Reshaping a nanobody against the nucleoside diphosphate kinase regulator

The surface that this nanobody covers on its target, the nucleoside diphosphate kinase regulator, is built from short stretches of helix, the loops around them and several strands. It mixes exposed hydrophobic side chains with charged residues and open backbone groups. All structures and binding outcomes here were predicted from models of the complex, not measured.

The target sequence: MATLPSIIINRLDAERLERLIDRVAATDRQVAEQLEDELERAEVVEPHEVPADIVSMNSRVEFTDLTRQQTLMRTLVYPHALPGQQDGLSVLAPLGAALLGLKVGSLIEWRLPDGSLHEVRIEALHYQPESAGDLHR

The starting nanobody: QVQLAESGGGLVQPGGSLRLSCSASGGISSIYYMGWYRQAPGKQRELVASIFFFLENYTNYADSVKGRFTISRDNVEKRVYLEMNNLKPEDTAVYYCNAYAGYDQYWGQGTQVTVSS

Computed backbone of the complex, before any changes:
Amino acid sequence: MATLPSIIINRLDAERLERLIDRVAATDRQVAEQLEDELERAEVVEPHEVPADIVSMNSRVEFTDLTRQQTLMRTLVYPHALPGQQDGLSVLAPLGAALLGLKVGSLIEWRLPDGSLHEVRIEALHYQPESAGDLHR
Amino acid sequence: QVQLAESGGGLVQPGGSLRLSCSASGGISSIYYMGWYRQAPGKQRELVASIFFFLENYTNYADSVKGRFTISRDNVEKRVYLEMNNLKPEDTAVYYCNAYAGYDQYWGQGTQVTVSS
């Protein structure tokens, strides 16, 4: 039986995500369960212990949708930061949840609403709060 | 692909009210966030109001419209409304509906709001 790869999340974000999951569960149980499952398999570390190549909250992530052959750059954000953020990708969106805690170079699959599967590869981080010294973001 | 259609724009006197509506079609189940932007001639497009679909009562407003504008949604039809009260000449702009679905953003064609005596 294949195991899901572990992910790395800093302690502050783990606490924030627990609170967010509680709010989402009141509105959309399926989204809440996806986030909860990811958080449960996470290795929780201190902010300064997050490796520089791990997608963290507020990271600016370059990724390629290999199915569409399109490279995109998005900032992974909490809901409060999405308004007015042109390149924002919400952690509540399925792809946003799937990227969190993964290493650069990871290949992930995600299902679009039309049932099709897309492969996405994480190409680079152009900003990661932890490696930039922004340990409380 | 998600397609957005705005309605409800028009000409109104200062102090008046308008209600904008935005309906979505195509792939609408993936929409998690919608909002209204506006653009006056010669200015950049700016956020007016926005609303999450996965969080109860999670709305955001530009400071310039707080207390005068109210955003609301229909979760089933993925439709949003903007109630605009006490309109001022500086509210004159093309208003655009915006939606986030997947990792993409979608925009409507815009509806003109003109506040003038």

Numbering runs sequentially along each chain rather than following an antibody scheme. At the start, the binder's CDR2 lay against the target's V24, P79 and L92, while CDR1 and the framework met target L82 and P83. CDR3 reached across to target R68, L72 and W110. Each variant was made from the best design so far, called the baseline, and every substitution is in the binder.

1. Relative to the starting baseline, F54W/L55Y/Q105T greatly weakened the predicted association. In CDR2, F54 had rested on target D28, V31 and L92, and L55 on R23, V24, P79 and L92. In CDR3, Q105 had hydrogen-bonded to the backbone of target Q86. The variant had no reliable placement, so its new contacts could not be read. Larger rings may have crowded the CDR2 patch, and threonine may have been too short to reach Q86.

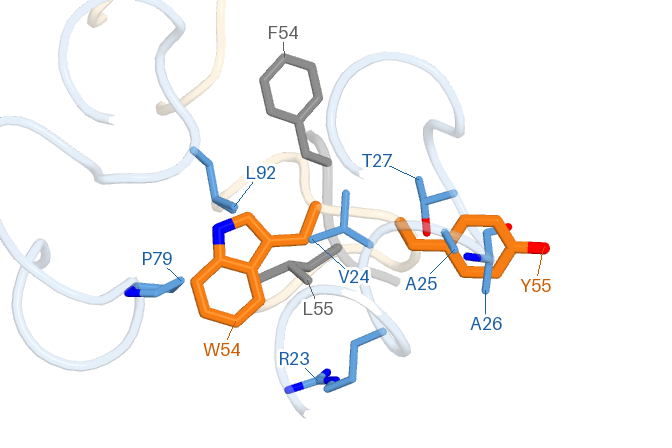
L55Y and F54W, laid onto the baseline pose near target R23, V24, P79 and L92, with old side chains gray, new ones orange and target residues blue. Throughout, dashed lines are the polar contacts of just the one model drawn; the discussion ignores those that don't recur across predictions.

2. Predicted binding by the Y33M/G102F variant trailed the baseline by a wide margin. The ring of Y33 in CDR1 had packed against target L82 and P83, while G102 in CDR3 only grazed L89, A93 and W110. No convincing complex emerged. Methionine gave up a flat packing face, and phenylalanine put bulk where there had been no side chain, so either could have been responsible.

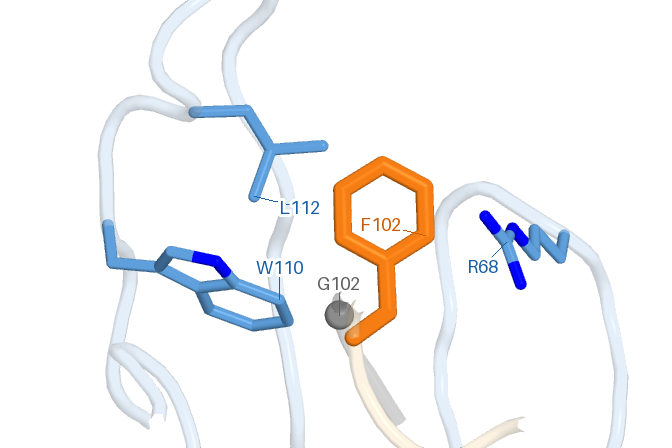
G102F beside target R68, W110 and L112.

3. With Y100F/Y103W in place, predicted binding fell sharply. In CDR3, F100 still packed on target L82 but lacked the hydroxyl that had bonded to the Q85 backbone. W103 kept the tyrosine's packing on target F63, D65, R68, L72, L95 and W110 and its backbone bond to R74, and it also reached L112 and V120. It lost the hydrogen bonds to D65 and R68, however. The broader hydrophobic contact apparently did not make up for what the pair disturbed.

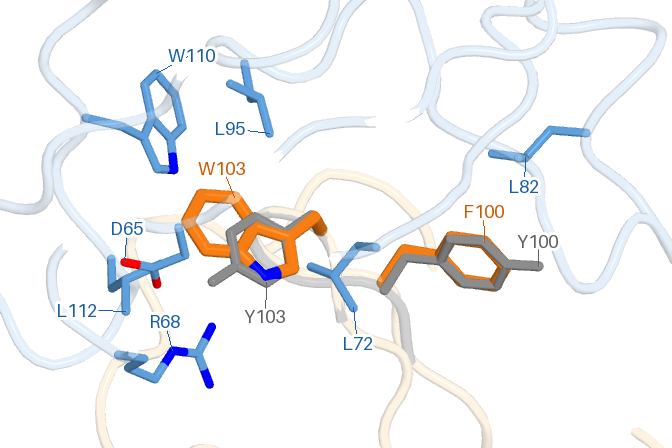
Y103W and Y100F among target D65, R68, L72, L82 and W110.

4. For S50E/D104Y, the modelled consequence for complex formation was a large loss. S50 in CDR2 had just brushed target P83, and D104 in CDR3 had formed a salt bridge with target R68. The variant's position on the target was uncertain. Tyrosine could not have kept that charge pair, and glutamate may have been an awkward neighbor for a nonpolar proline.

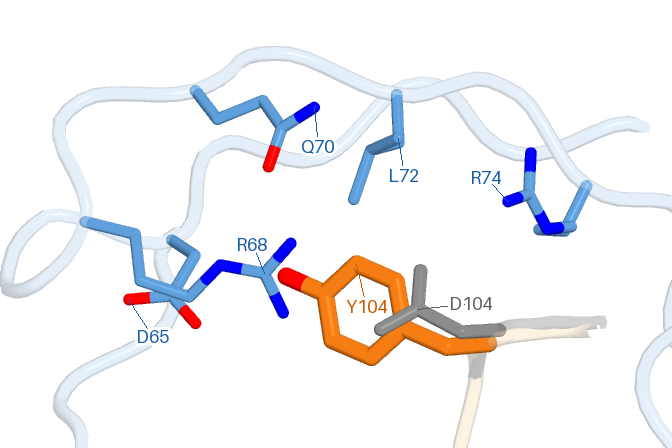
D104Y, laid onto the baseline pose near target D65, R68 and R74.

5. Compared with the baseline, F54P/Y100F strengthened the predicted association. P54 gave up the phenylalanine's contacts with target V31 and L92, stayed against D28 and formed a backbone-to-backbone hydrogen bond with A25. F100 again kept L82 and lost the bond to Q85. Nearby, binder F52 gained contact with target S90 and binder E56 with A25, while binder Y58 left R23. Proline restricts the backbone and may have held CDR2 in a shape that suited this surface. Since Y100F was shared with variant 3, that earlier loss now pointed more toward W103. This pair became the baseline.

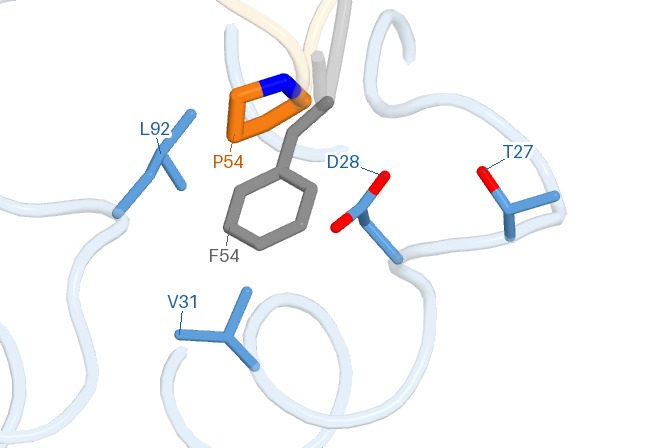
F54P near target T27, D28, V31 and L92.

6. The F52D/P54G variant was predicted to bind far less well than the new baseline. F52 in CDR2 had lain across target P79, L82, S90 and L92, and P54 had supplied the backbone bond to A25. The model could not settle on a pose. Aspartate would be costly to bury on such a hydrophobic patch, and glycine may have loosened the loop.

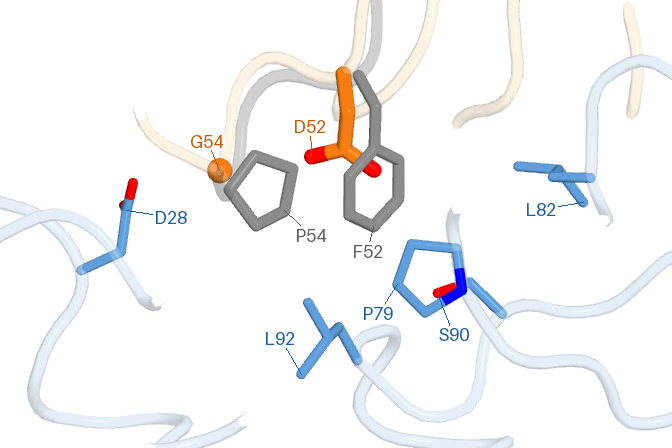
P54G and F52D with target D28, P79, L82, S90 and L92.

7. With L55Q/Y103K/D104E, expected binding dropped steeply. Binder L55 had been nestled among target L20, R23, V24 and P79, Y103 had occupied the site around L72 and W110, and D104 had paired with R68. No dependable pose remained to inspect. Glutamate preserved the charge at 104, so likelier problems were the polar amide at 55 and a lysine close to the target's arginines, though the three were not separated.

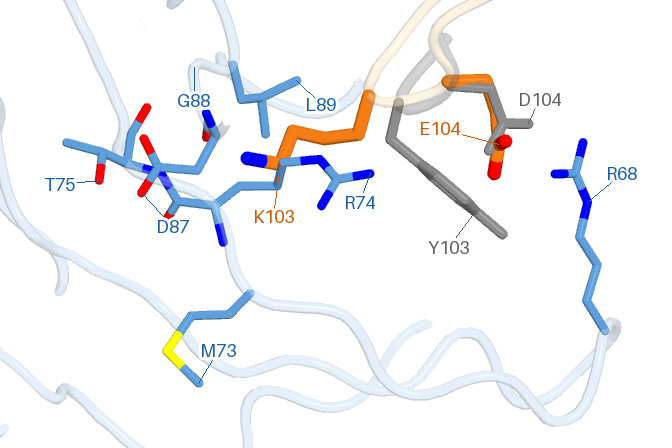
Y103K and D104E, laid onto the baseline pose near target R68, R74, D87 and L89.

8. The predicted effect of S30T/F100Y on complex formation was a loss. In CDR1, T30 packed on target P113 just as serine had. Y100 kept L82 and restored the hydrogen bond to the Q85 backbone. The contacts did not explain the decline, but recovering a hydrogen bond was evidently no guarantee of a better design.

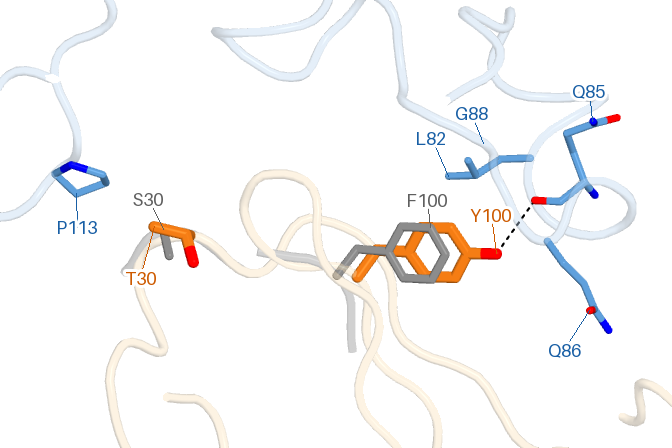
F100Y and S30T with target L82, Q85, Q86 and P113.

9. Relative to the baseline, S29N/F52L/L55R weakened the modelled association severely. S29 in CDR1 had made only glancing contact with target P113, whereas F52 and L55 together covered the patch around P79. The variant could not be placed with confidence. Leucine offered less surface than the ring at 52, and arginine at 55 would have brought positive charge to a largely nonpolar site bordered by target R23.

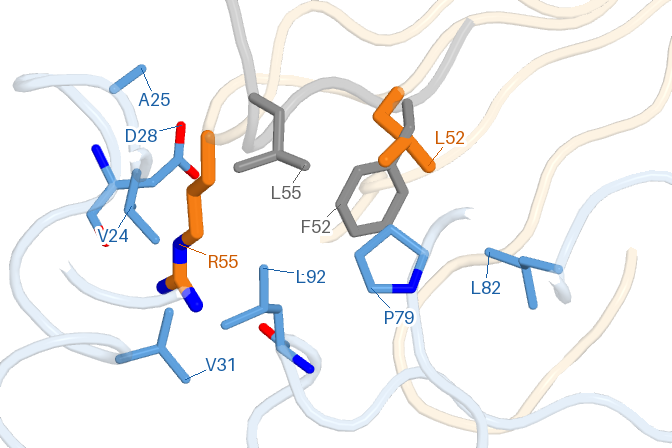
L55R and F52L, laid onto the baseline pose near target V24, P79, L82 and L92.

10. Predicted binding by the I28T/Q105R variant surpassed that of the baseline. Position 28 in CDR1 had no lasting target contact before or after. R105 kept the bond to the backbone of target Q86 and added further hydrogen bonding and packing with that residue. Elsewhere, binder D104 gained a salt bridge with target R74, and F100 picked up G88. In the framework, Y37 moved its hydrogen bond from the target's G84 backbone to that of P83, and N60 lost touch with P83. Arginine's reach and hydrogen-bond donors offered a plausible explanation, although T28 could have acted indirectly. Both substitutions were carried forward.

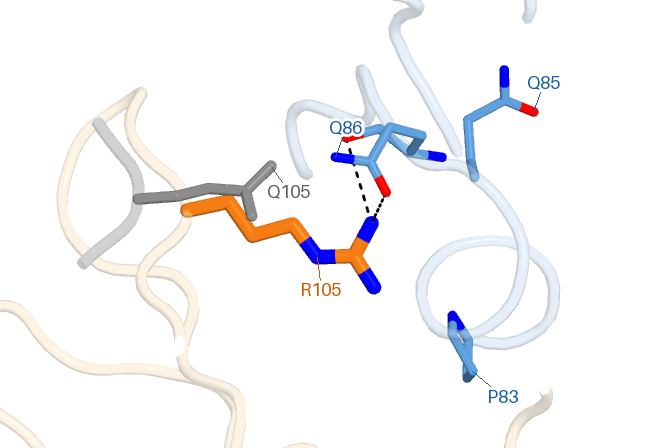
Q105R beside target P83, Q85 and Q86.

11. Once L55V/R105F was introduced, predicted binding fell a long way. L55 had reached target L20, R23, V24 and P79, and R105 had been bonded to Q86. The modelling gave no trustworthy arrangement. Valine was still hydrophobic but perhaps too short for the site, and a phenylalanine side chain could not donate the arginine's hydrogen bonds.

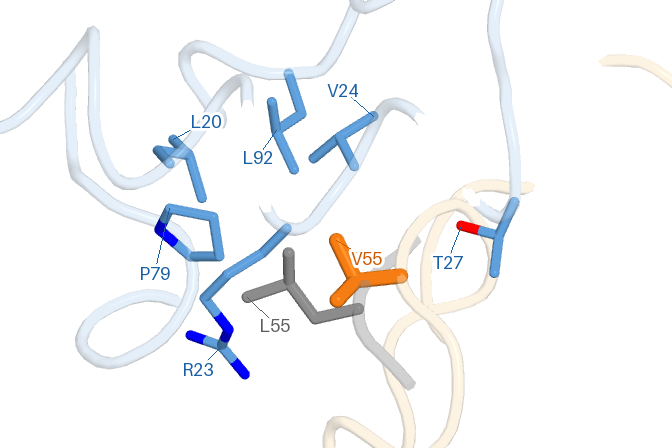
L55V among target L20, R23, V24, P79 and L92.

12. For F52A/F53L/P54I, the computed result was a heavy loss in complex formation. These CDR2 neighbors had played different parts: F52 covered target P79, L82, S90 and L92, F53 only skimmed D28, and P54 bonded to the A25 backbone. The binding geometry was left unresolved. Alanine removed the ring and isoleucine removed the proline's constraint, so packing and loop shape may have suffered together.

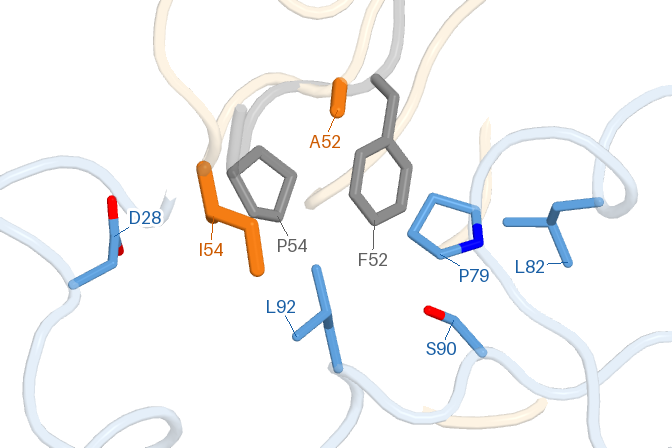
P54I and F52A near target D28, P79, L82 and L92.

13. Against the baseline, S30G/F100V/Y103V strengthened the predicted association. G30 lightly touched target P113, where serine by then had no steady contact. V100 let go of target L82 and G88. V103 lost the tyrosine's hydrogen bond to D65 and its packing on L95, but kept L72 and the backbone bond to R74 and picked up W110. Meanwhile, binder R105 gained a hydrogen bond to the backbone of target L82. Smaller side chains may have let CDR3 settle more comfortably, though no single substitution could be credited. All three entered the baseline.

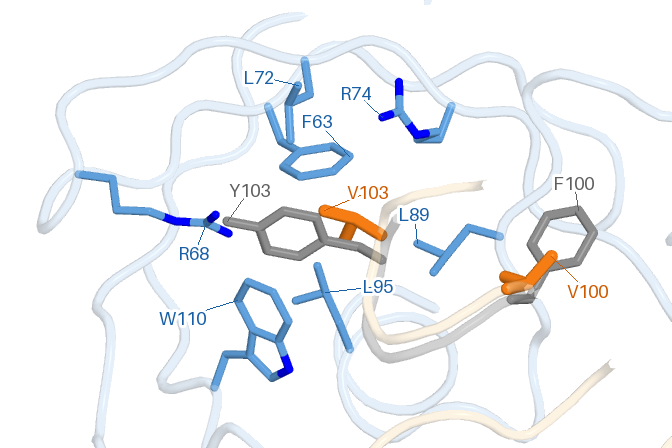
Y103V and F100V with target L72, R74, L89, L95 and W110.

14. Binding by the Y33K/S50V/L55W variant was predicted to lag far behind the baseline. Y33 had packed on target L82 and P83, S50 had sat at the edge of P83, and L55 had contacted L20, R23, V24, P79 and L92. No well-defined complex was found. Lysine was probably a poor substitute for a ring on a nonpolar surface, and tryptophan may have overfilled the leucine's site.

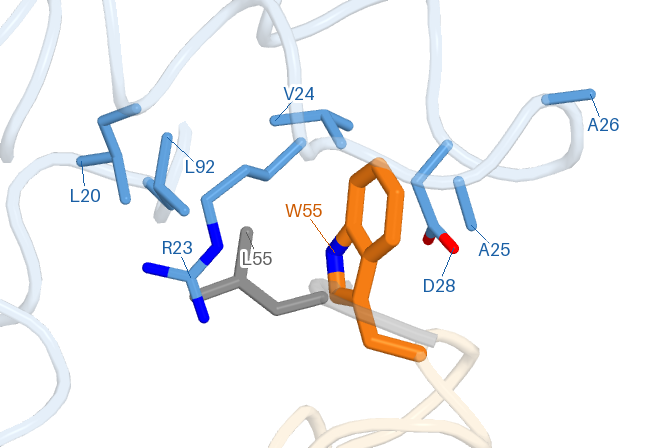
L55W, laid onto the baseline pose near target L20, R23, V24 and L92.

15. With F52N/V103Y/R105N in place, modelled binding declined drastically. Before the change, F52 covered the target's P79 patch, V103 lay on L72 and W110, and R105 bonded to the backbones of L82, Q85 and Q86. Afterward the pose was in doubt. Earlier baselines had accommodated Y103, so suspicion fell more on the asparagines, one too polar for the patch and the other probably too short to span those backbone groups.

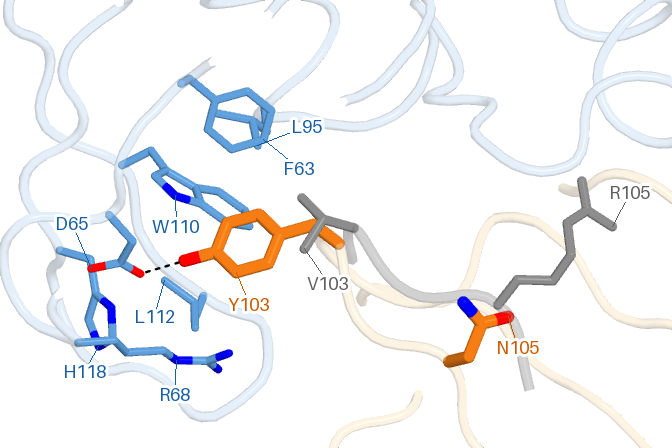
V103Y and R105N with target F63, D65, R68, L95 and W110.

16. Y33I/P54R/E56Y had a predicted consequence for complex formation of a large loss. Y33 had rested on target L82 and P83, while P54 and E56 held CDR2 against A25. The variant lacked a credible placement. Although arginine might have paired with target D28, losing the proline and the ring at 33 while adding bulk at 56 may have outweighed any such benefit.

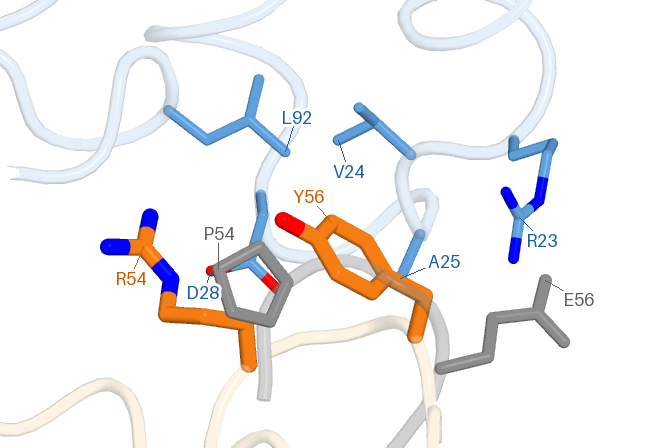
P54R and E56Y, laid onto the baseline pose near target R23, V24, A25 and D28.

The best design was variant 13, which carried I28T/S30G/F54P/Y100V/Y103V/Q105R relative to the start. It was predicted to bind far better than the starting nanobody, and its interface was modelled with confidence.

The final sequence: QVQLAESGGGLVQPGGSLRLSCSASGGTSGIYYMGWYRQAPGKQRELVASIFFPLENYTNYADSVKGRFTISRDNVEKRVYLEMNNLKPEDTAVYYCNAVAGVDRYWGQGTQVTVSS

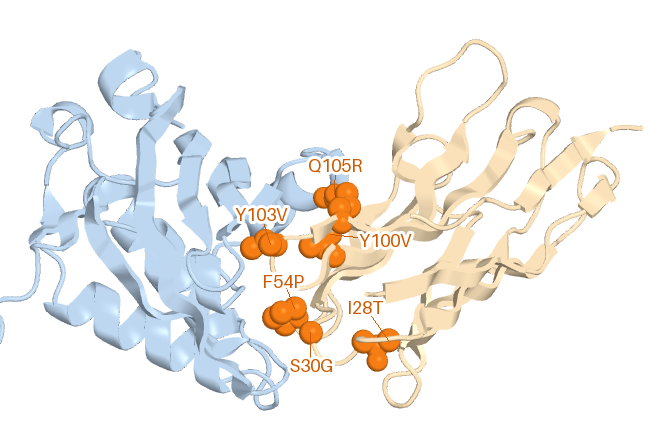
The final complex, with the target pale blue, the binder pale orange and side chains that differ from the start as orange spheres.

What the predictions favored against this target was well-fitted hydrophobic packing with hydrogen bonds to the target's backbone around it. The binder's F52 and L55 covered the patch around target V24, P79 and L92, while Y32, Y33, Y37 and L47 gathered around L82 and P83. The favored side chains were an aromatic ring at 33 and 52, leucine at 55, and proline at 54 beside target A25. In CDR3, they were compact valines at 100 and 103, the latter against target L72 and W110, aspartate at 104 facing R74, and arginine at 105 reaching the backbone from L82 to Q86.

The predictions argued against polar or smaller residues at 52, larger, shorter or polar replacements at 55, removal of the ring at 33 or the proline at 54, and extra bulk at 102 or 103. Because substitutions always came in groups, these preferences were inferences from combinations, and whether any of the designs really binds remains unknown.